# Mutating a nanobody against pyrimidine/purine nucleoside phosphorylase

The target was pyrimidine/purine nucleoside phosphorylase from Yersiniaceae.

Target sequence: MLKVNEYFAGKVKSIGFDSSSIGLTSVGVMEEGEYTFSSAQPEEMTVITGALKVLLPGAPDWQVFMPSEKFFVPGHSEFNLLYAVI

Starting nanobody, numbered sequentially along the chain: DVQLVESGGGLVQPGGSLRLSCAYSGSDFEVLSVDWYRQAPGKERELVAGIMYDMFGFADSTNYADSVKGRFTISRDSAKNTVYLQMNSLKPEDTAVYYCNARVSIRGSAYDYWGQGTQVTVSS

Structure prediction before any mutation:
């Protein structure tokens, strides 16, 4: 079944589902802006559109990820990101 | 303008149970995690239990101090904006003021908020 989530007064929305090819996953959309998220489970994030500037747990500085690029977020962590439409 | 209110403290006999509540309120924030701390007279404040919210639709992560593992359970009810600490098999050494600490996200930044505390006394 599809599971819908909404955060930050609707600025972030996601749909979670169980994919036969990749298992439990979600697709999210967000307005441009800065966000801090928490992740309890390890996550692999793929940028589809726009660009993400991400400050990962323990990283010395922000990193930029473009469409098709991926990054990993450890479980039991929080991270900062800035989303911009390019 | 995030507020935290603890409740559910009281006097209980050894072996008894209590459920603490941490209710949070306000607008324009998202909770990232909630921790329960306790402080006994003459001692430093110590972490008791924590819950990290998963914002990507998976299970939350919980952690406990060794001294309470198996006896205490942290959980949340986000529809009620509340985190619970279920305390079972209480011992005199659990006597303390219990505080909740919420870490919240506001406009891309994270902040810590503390409640006023609730007294738990375990005595025969």
């Amino acid at each position: 079944m599809l599971k819908v989530n909404e955060y930050f007064a609707g600025k972030v929305k996601s749909i979670g589902f169980d994919s036969s090819s990749i298992g439990l996953t979600s697709v999210g959309v967000m307005e441009e802006g800065e966000y801090t998220f928490s992740s309890a489970q390890p996550e692999e994030m793929t940028v589809i559109t726009g660009a993400l500037k991400v400050l990962l747990p323990g990283a010395p500085d922000w990193q930029v990820f473009m469409p098709s690029e991926k990054f990993f977020v450890p479980g039991h962590s929080e991270f900062n990101l800035l989303y911009a439409v390019i | 303008d995030v507020q935290l209110v603890e409740s559910g403290g009281g006097l209980v006999q050894p072996g008894g149970s209590l459920r603490l509540s941490c209710a949070y309120s306000g607008s324009d924030f998202e909770v990232l995690s909630v921790d329960w701390y306790r402080q006994a007279p003459g001692k430093e404040r110590e972490l008791v239990a924590g819950i990290m919210y998963d914002m990507f639709g998976f299970a939350d992560s919980t952690n406990y101090a060794d001294s309470v593992k198996g006896r205490f359970t942290i959980s949340r009810d986000s529809a009620k904006n509340t985190v619970y600490l279920q305390m079972n098999s209480l011992k005199p050494e659990d006597t303390a003021v219990y505080y909740c600490n919420a870490r919240v996200s506001i406009r891309g930044s994270a902040y810590d908020y503390w409640g006023q505390g609730t007294q738990v006394t375990v005595s025969s």

All structures and binding outcomes described here were computed, not measured.

## 1. F56E and A59H

The first candidate combined F56E and A59H in CDR2, and computed binding went down. In the starting design, Phe56 lay against the target's Phe37, Ser39, Glu43, Met45 and Phe79. Glutamate traded that packing for hydrogen bonds to target Asn5 and Ser26, and brought a negative charge close to Glu43.

His59 kept the backbone hydrogen bond that alanine had made to target Gln41. Putting a charge in place of a ring on a partly hydrophobic patch was therefore the likelier cause, although neither mutation was tested alone. The starting design remained the parent.

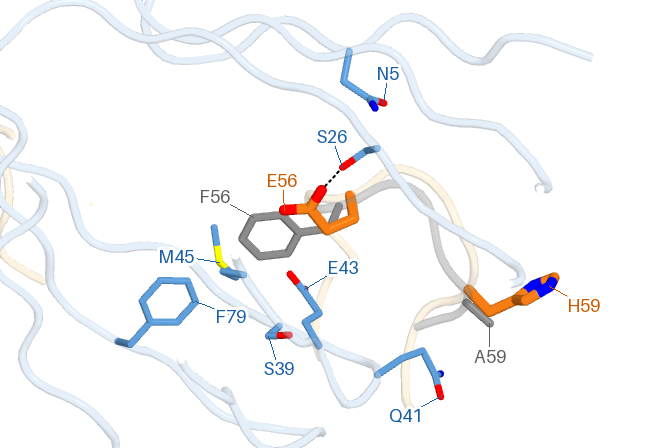
F56E and A59H, with old side chains in gray, new ones in orange and target residues, including Gln41, Glu43, Met45 and Phe79, in blue. Throughout, dashed lines are the polar contacts of just the one model drawn; a bond that most other predictions lack is treated as absent in the text.

## 2. L32F and F56Y

Pairing L32F in CDR1 with F56Y sent computed binding sharply down. The parent's Leu32 rested on target Thr36, Phe37 and Ser38, next to the patch occupied by the binder's Phe56. Both mutations added bulk, so crowding was plausible, but the complex could not be modelled reliably and neither could be singled out.

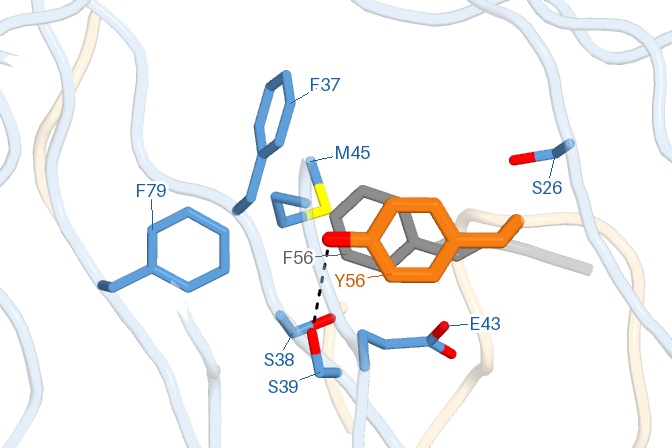
F56Y among target residues including Phe37, Glu43, Met45 and Phe79.

## 3. S105P

With S105P in CDR3, computed binding fell. Serine had touched target Phe8 and Thr36 and hydrogen-bonded to the Thr36 backbone. Proline, which has no hydrogen-bond donor, kept only the Phe8 contact. CDR2 also lost hydrogen bonds to the target backbone at Ser38 and Gln41, and a few new contacts elsewhere apparently did not compensate.

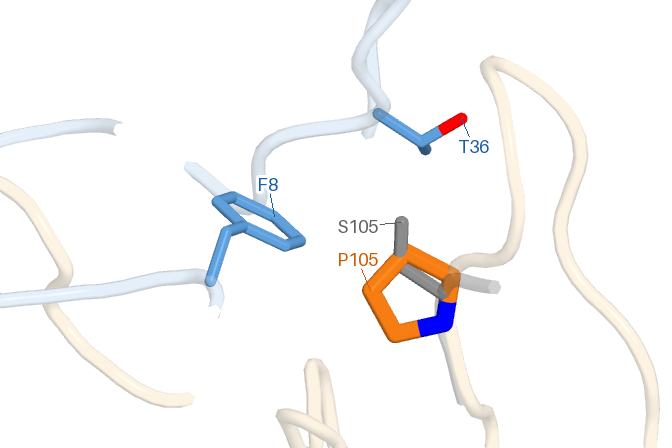
S105P beside target Phe8 and Thr36.

## 4. E30Y

The CDR1 mutation E30Y lowered computed binding steeply. Glu30 had lain against target Tyr7 and Phe8 and formed a hydrogen bond with the Phe8 backbone. Losing that bond may have mattered, but the candidate had no trustworthy placement on the target from which to judge.

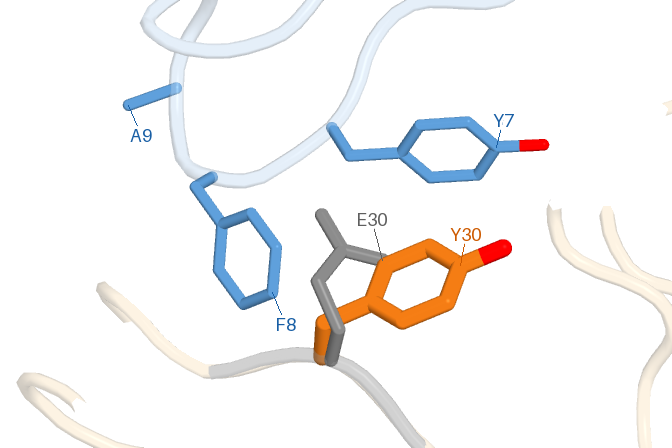
E30Y near target Tyr7, Phe8 and Ala9.

## 5. E30M

E30M put methionine at the same position, and computed binding dropped far below the parent's. Met30 still touched target Tyr7 and Phe8, but the hydrogen bond to the Phe8 backbone was gone. The binder's Met55 also lost its Phe8 contact and its main-chain pairing with target Ser38.

A new salt bridge from binder Asp28 to target Lys11 did not rescue the candidate. This suggested that position 30 needed a hydrogen-bond acceptor in the proper place as well as packing.

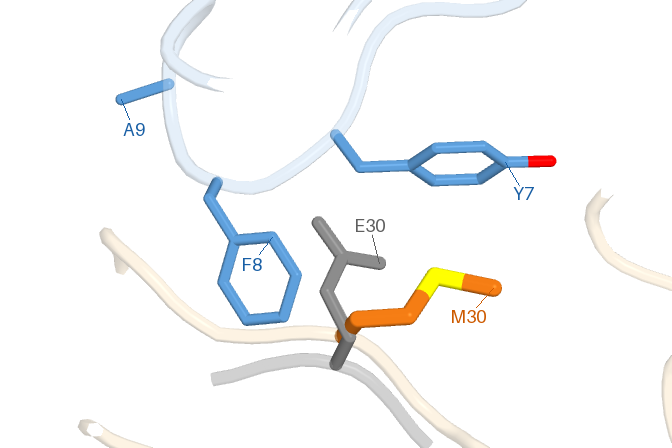
E30M alongside target Tyr7, Phe8 and Ala9.

## 6. E30R and G108S

When E30R was combined with G108S in CDR3, computed binding went down heavily. Arginine reversed the charge at position 30 and could not replace glutamate as an acceptor. Serine replaced a glycine whose backbone had bonded to target Thr36. The earlier candidates cast suspicion on E30R, but with two mutations and no dependable model of the complex, the cause stayed open.

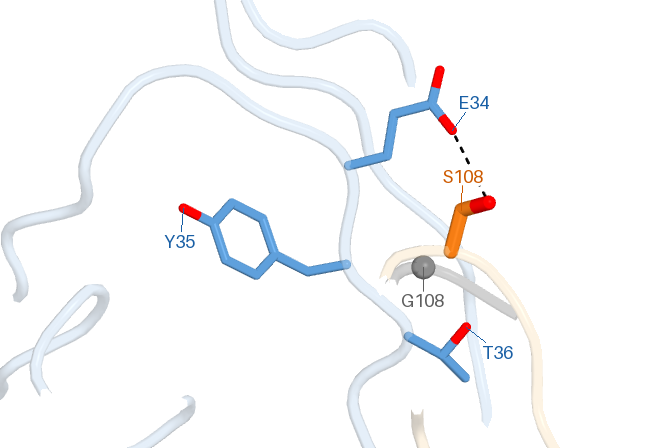
G108S next to target Glu34, Tyr35 and Thr36.

## 7. A110I

A110I in CDR3 reduced computed binding. Alanine had only grazed target Thr36 and Glu78, whereas isoleucine settled against Thr36. Meanwhile, binder Ser105 lost its packing against Thr36 and binder Arg103 its packing against Glu78, although Leu32 in CDR1 now reached that glutamate. The branched side chain seemed to have gained its contact at its neighbours' expense.

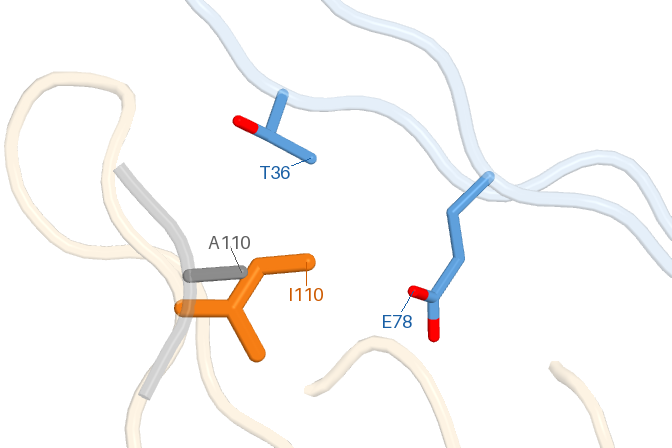
A110I with target Thr36 and Glu78.

## 8. M55Y

After M55Y in CDR2, computed binding was much lower. Met55 had fitted among target Tyr7, Phe8, Phe37 and Ser38, while its backbone hydrogen-bonded to Tyr7 and to the main chain of Ser38. Tyrosine touched only Tyr7 and Phe37 and made neither bond. A rigid ring probably could not follow this aromatic surface as flexible methionine did. The parent was still the starting design.

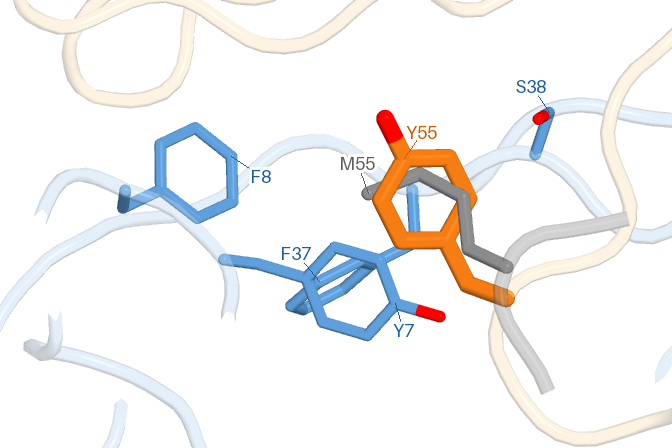
M55Y amid target Tyr7, Phe8, Phe37 and Ser38.

## 9. G57E

G57E, also in CDR2, raised computed binding. Glycine had scarcely reached target Lys3 and Asn5. Glutamate extended across Lys3, Asn5, Ser14 and Gly16 on the target's strands and hydrogen-bonded to Asn5, Tyr7 and Ser14.

Amide and hydroxyl groups are good partners for a carboxylate, and no contacts were lost elsewhere, which likely explained the gain. This candidate became the parent.

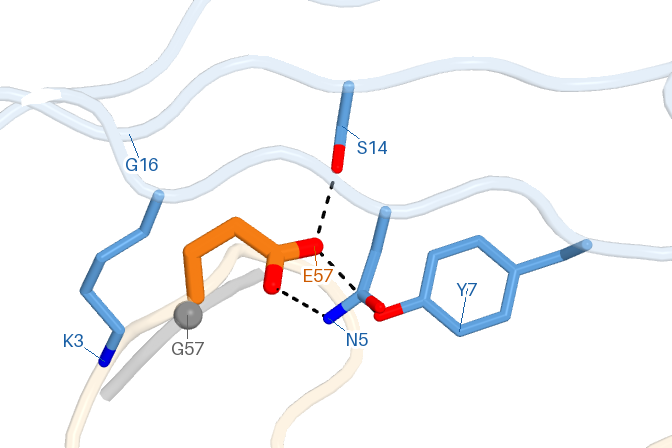
G57E with target Lys3, Asn5, Tyr7, Ser14 and Gly16.

## 10. I106V and G108L

Adding I106V and G108L in CDR3 took computed binding up. Neither isoleucine nor valine at 106 made a consistent target contact. Leu108 gave up glycine's backbone bond to target Thr36, made one to Asn80, and nestled against Glu34, Trp62, Asn80 and Leu82. The neighbouring binder residue Arg107 gained a salt bridge to target Glu34 and main-chain pairing with Thr36.

In exchange, binder Met55 lost its bond to target Tyr7, and binder Ser105 its contact with Phe8. Leucine's reach to the hydrophobic Trp62 and Leu82 was a plausible source of the gain, but an effect of Val106 on loop shape could not be excluded. Both mutations joined G57E in the new parent.

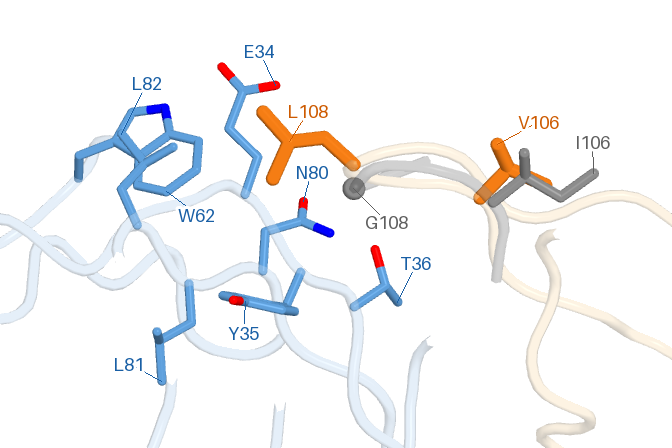
G108L and I106V with target residues including Glu34, Thr36, Trp62, Asn80 and Leu82.

## 11. L32H

L32H brought computed binding down. Histidine touched the same target residues as the parent's leucine, namely Thr36, Phe37, Ser38 and Glu78, but bonded to Ser38 through its side chain instead of its backbone. Binder Met52 came away from target Ala40, and CDR3 lost hydrogen bonds to target Thr36 and Asn80. The flat, polar ring may have changed how the surrounding loops sat, and leucine was retained.

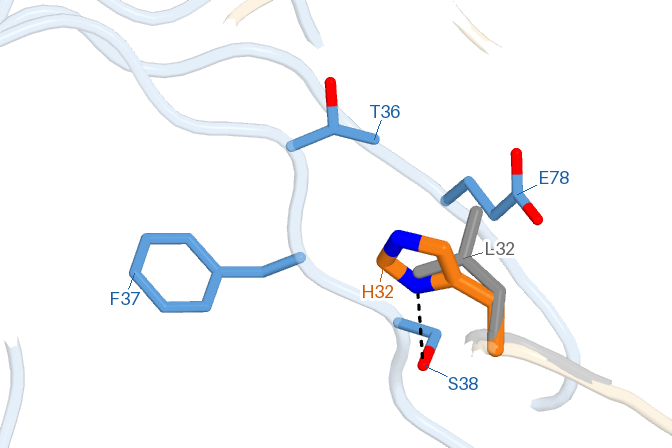
L32H against target Thr36, Phe37, Ser38 and Glu78.

## 12. E30Y

E30Y was tried again, now on the parent from candidate 10, and computed binding declined. This time the complex could be interpreted. Tyr30 kept contact with target Tyr7 and Phe8, reached Phe37 and hydrogen-bonded to Ser38, but lacked glutamate's bond to the Phe8 backbone.

Binder Phe29 paired with that backbone instead, among other gains. However, binder Leu32 lost its Thr36 contact and its bond to Ser38, and binder Met52 lost touch with Ala40. Tyrosine appeared to compete for a stretch of target strand that Leu32 already served, and Glu30 stayed.

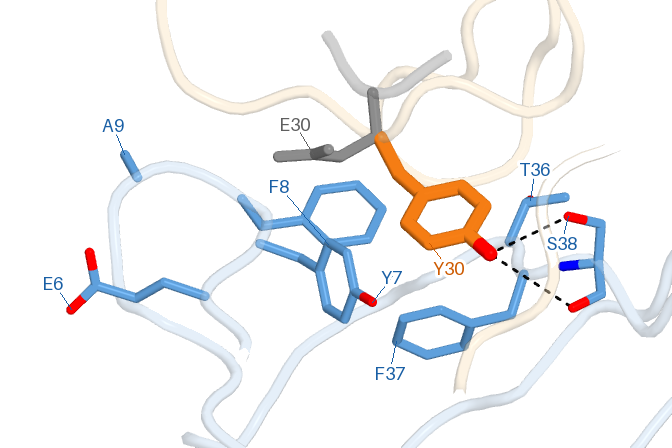
E30Y with target residues including Tyr7, Phe8, Phe37 and Ser38.

## 13. R107K

R107K left computed binding essentially unchanged. Lysine preserved the backbone hydrogen bonds to target Thr36 but lost arginine's packing and salt bridge with Glu34. The main chain thus seemed to matter more here than the ion pair. The parent kept its arginine.

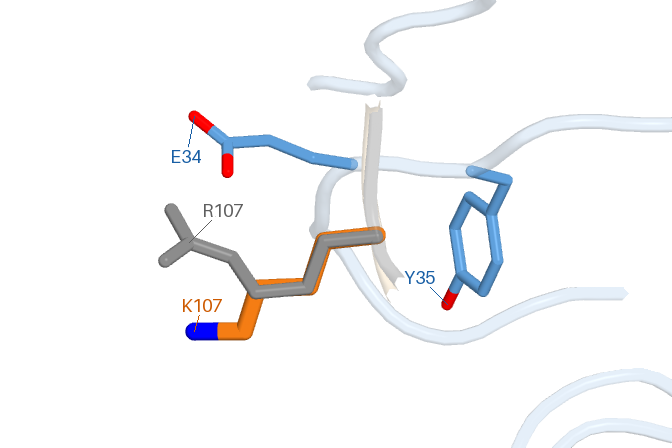
R107K beside target Glu34 and Tyr35.

## 14. D54E

Lengthening a CDR2 side chain with D54E drove computed binding far down. The local contacts did little to explain this, since both acids bonded to the target backbone at Ala40 and Gln41 and sat near Glu43.

Elsewhere, binder Leu32 and Met55 lost their backbone bonds to target Ser38, although Met55 regained its bond to Tyr7. Binder Glu57 also came close to the like-charged target Glu43. Accommodating the extra methylene may have displaced the loops, and Asp54 was kept.

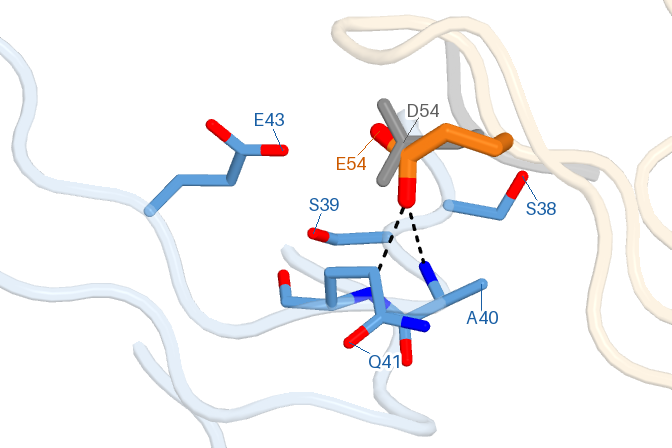
D54E near target Ser38, Ser39, Ala40, Gln41 and Glu43.

## 15. L108Y

With L108Y, computed binding went down. Tyrosine still touched target Glu34 but left Trp62, Asn80 and Leu82, and its backbone bonded to Thr36 as glycine's had. Binder Arg107 also lost its salt bridge to Glu34. Because R107K had shed that bridge at no evident cost, the missing leucine packing was the likelier explanation. Leu108 remained in the parent.

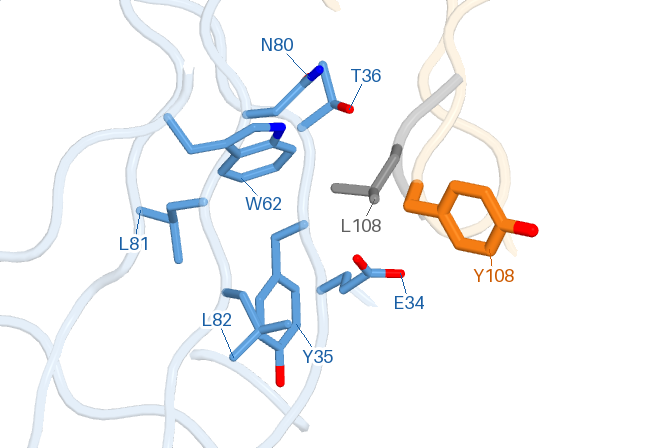
L108Y with target residues including Glu34, Thr36, Trp62, Asn80 and Leu82.

## 16. S105T

S105T moved computed binding up. In the parent, Ser105 touched target Thr36 and bonded to its backbone. Threonine kept the contact, hydrogen-bonded to the Thr36 side chain instead, and recovered the packing against target Phe8 lost in candidate 10. Its extra methyl group probably helped it span both residues, while it retained the hydroxyl that proline had lacked. The mutation was carried forward.

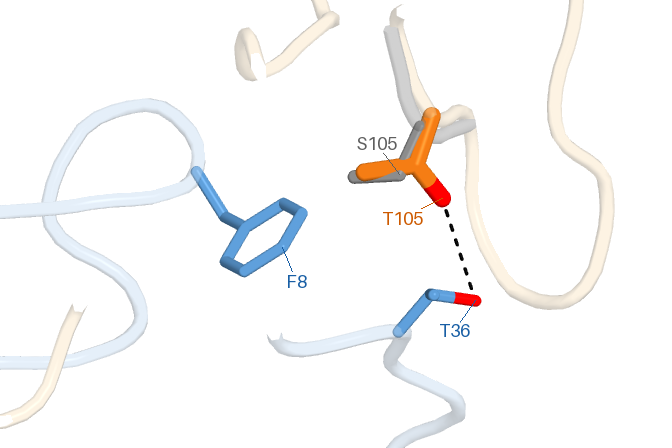
S105T beside target Phe8 and Thr36.

## The final design and what the target wants

Candidate 16 was the best overall. It carried G57E, S105T, I106V and G108L, with computed binding far above that of the starting design and a confidently predicted interface.

Final sequence: DVQLVESGGGLVQPGGSLRLSCAYSGSDFEVLSVDWYRQAPGKERELVAGIMYDMFEFADSTNYADSVKGRFTISRDSAKNTVYLQMNSLKPEDTAVYYCNARVTVRLSAYDYWGQGTQVTVSS

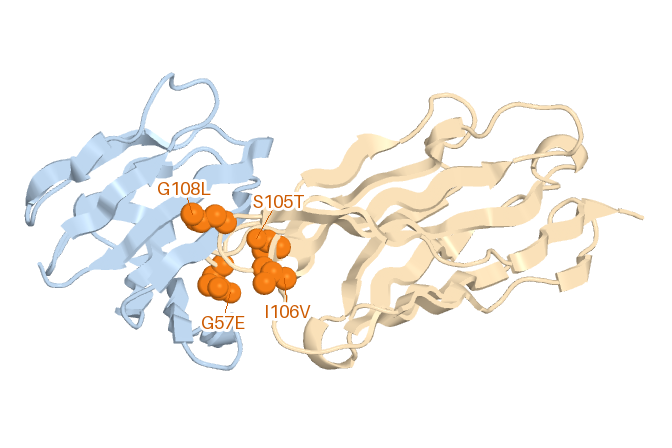
The final complex, with the target in pale blue, the binder in pale orange and the side chains that differ from the start as orange spheres.

The predictions favored a binder that held the target from Thr36 to Gln41 through hydrogen bonds, many involving backbone atoms. Binder Leu32, Tyr53 and Met55 bonded to Ser38, Asp54 to Ala40 and Gln41, and Thr105 and Arg107 to Thr36. The preferred side chains were aliphatic leucine at 32, the shorter acid at 54 and flexible methionine at 55. Glutamate at 30 suited the target's Phe8 backbone. Phenylalanine at 56 appeared to suit target Phe37, Met45 and Phe79, although it was only changed in double mutants.

Computed binding rose with additions around this core: a carboxylate at 57 facing target Asn5, Tyr7 and Ser14, threonine at 105 between Phe8 and Thr36, and leucine at 108, introduced with Val106, against Trp62 and Leu82. Position 107 accepted either arginine or lysine.

The predictions argued against replacing Glu30, lengthening Asp54, or introducing rings at 32, 55 or 108, proline at 105, extra bulk at 110 and, probably, a negative charge at 56. New contacts tended to help when they reached unused target surface, and to hurt when they displaced neighbours already holding the central strand.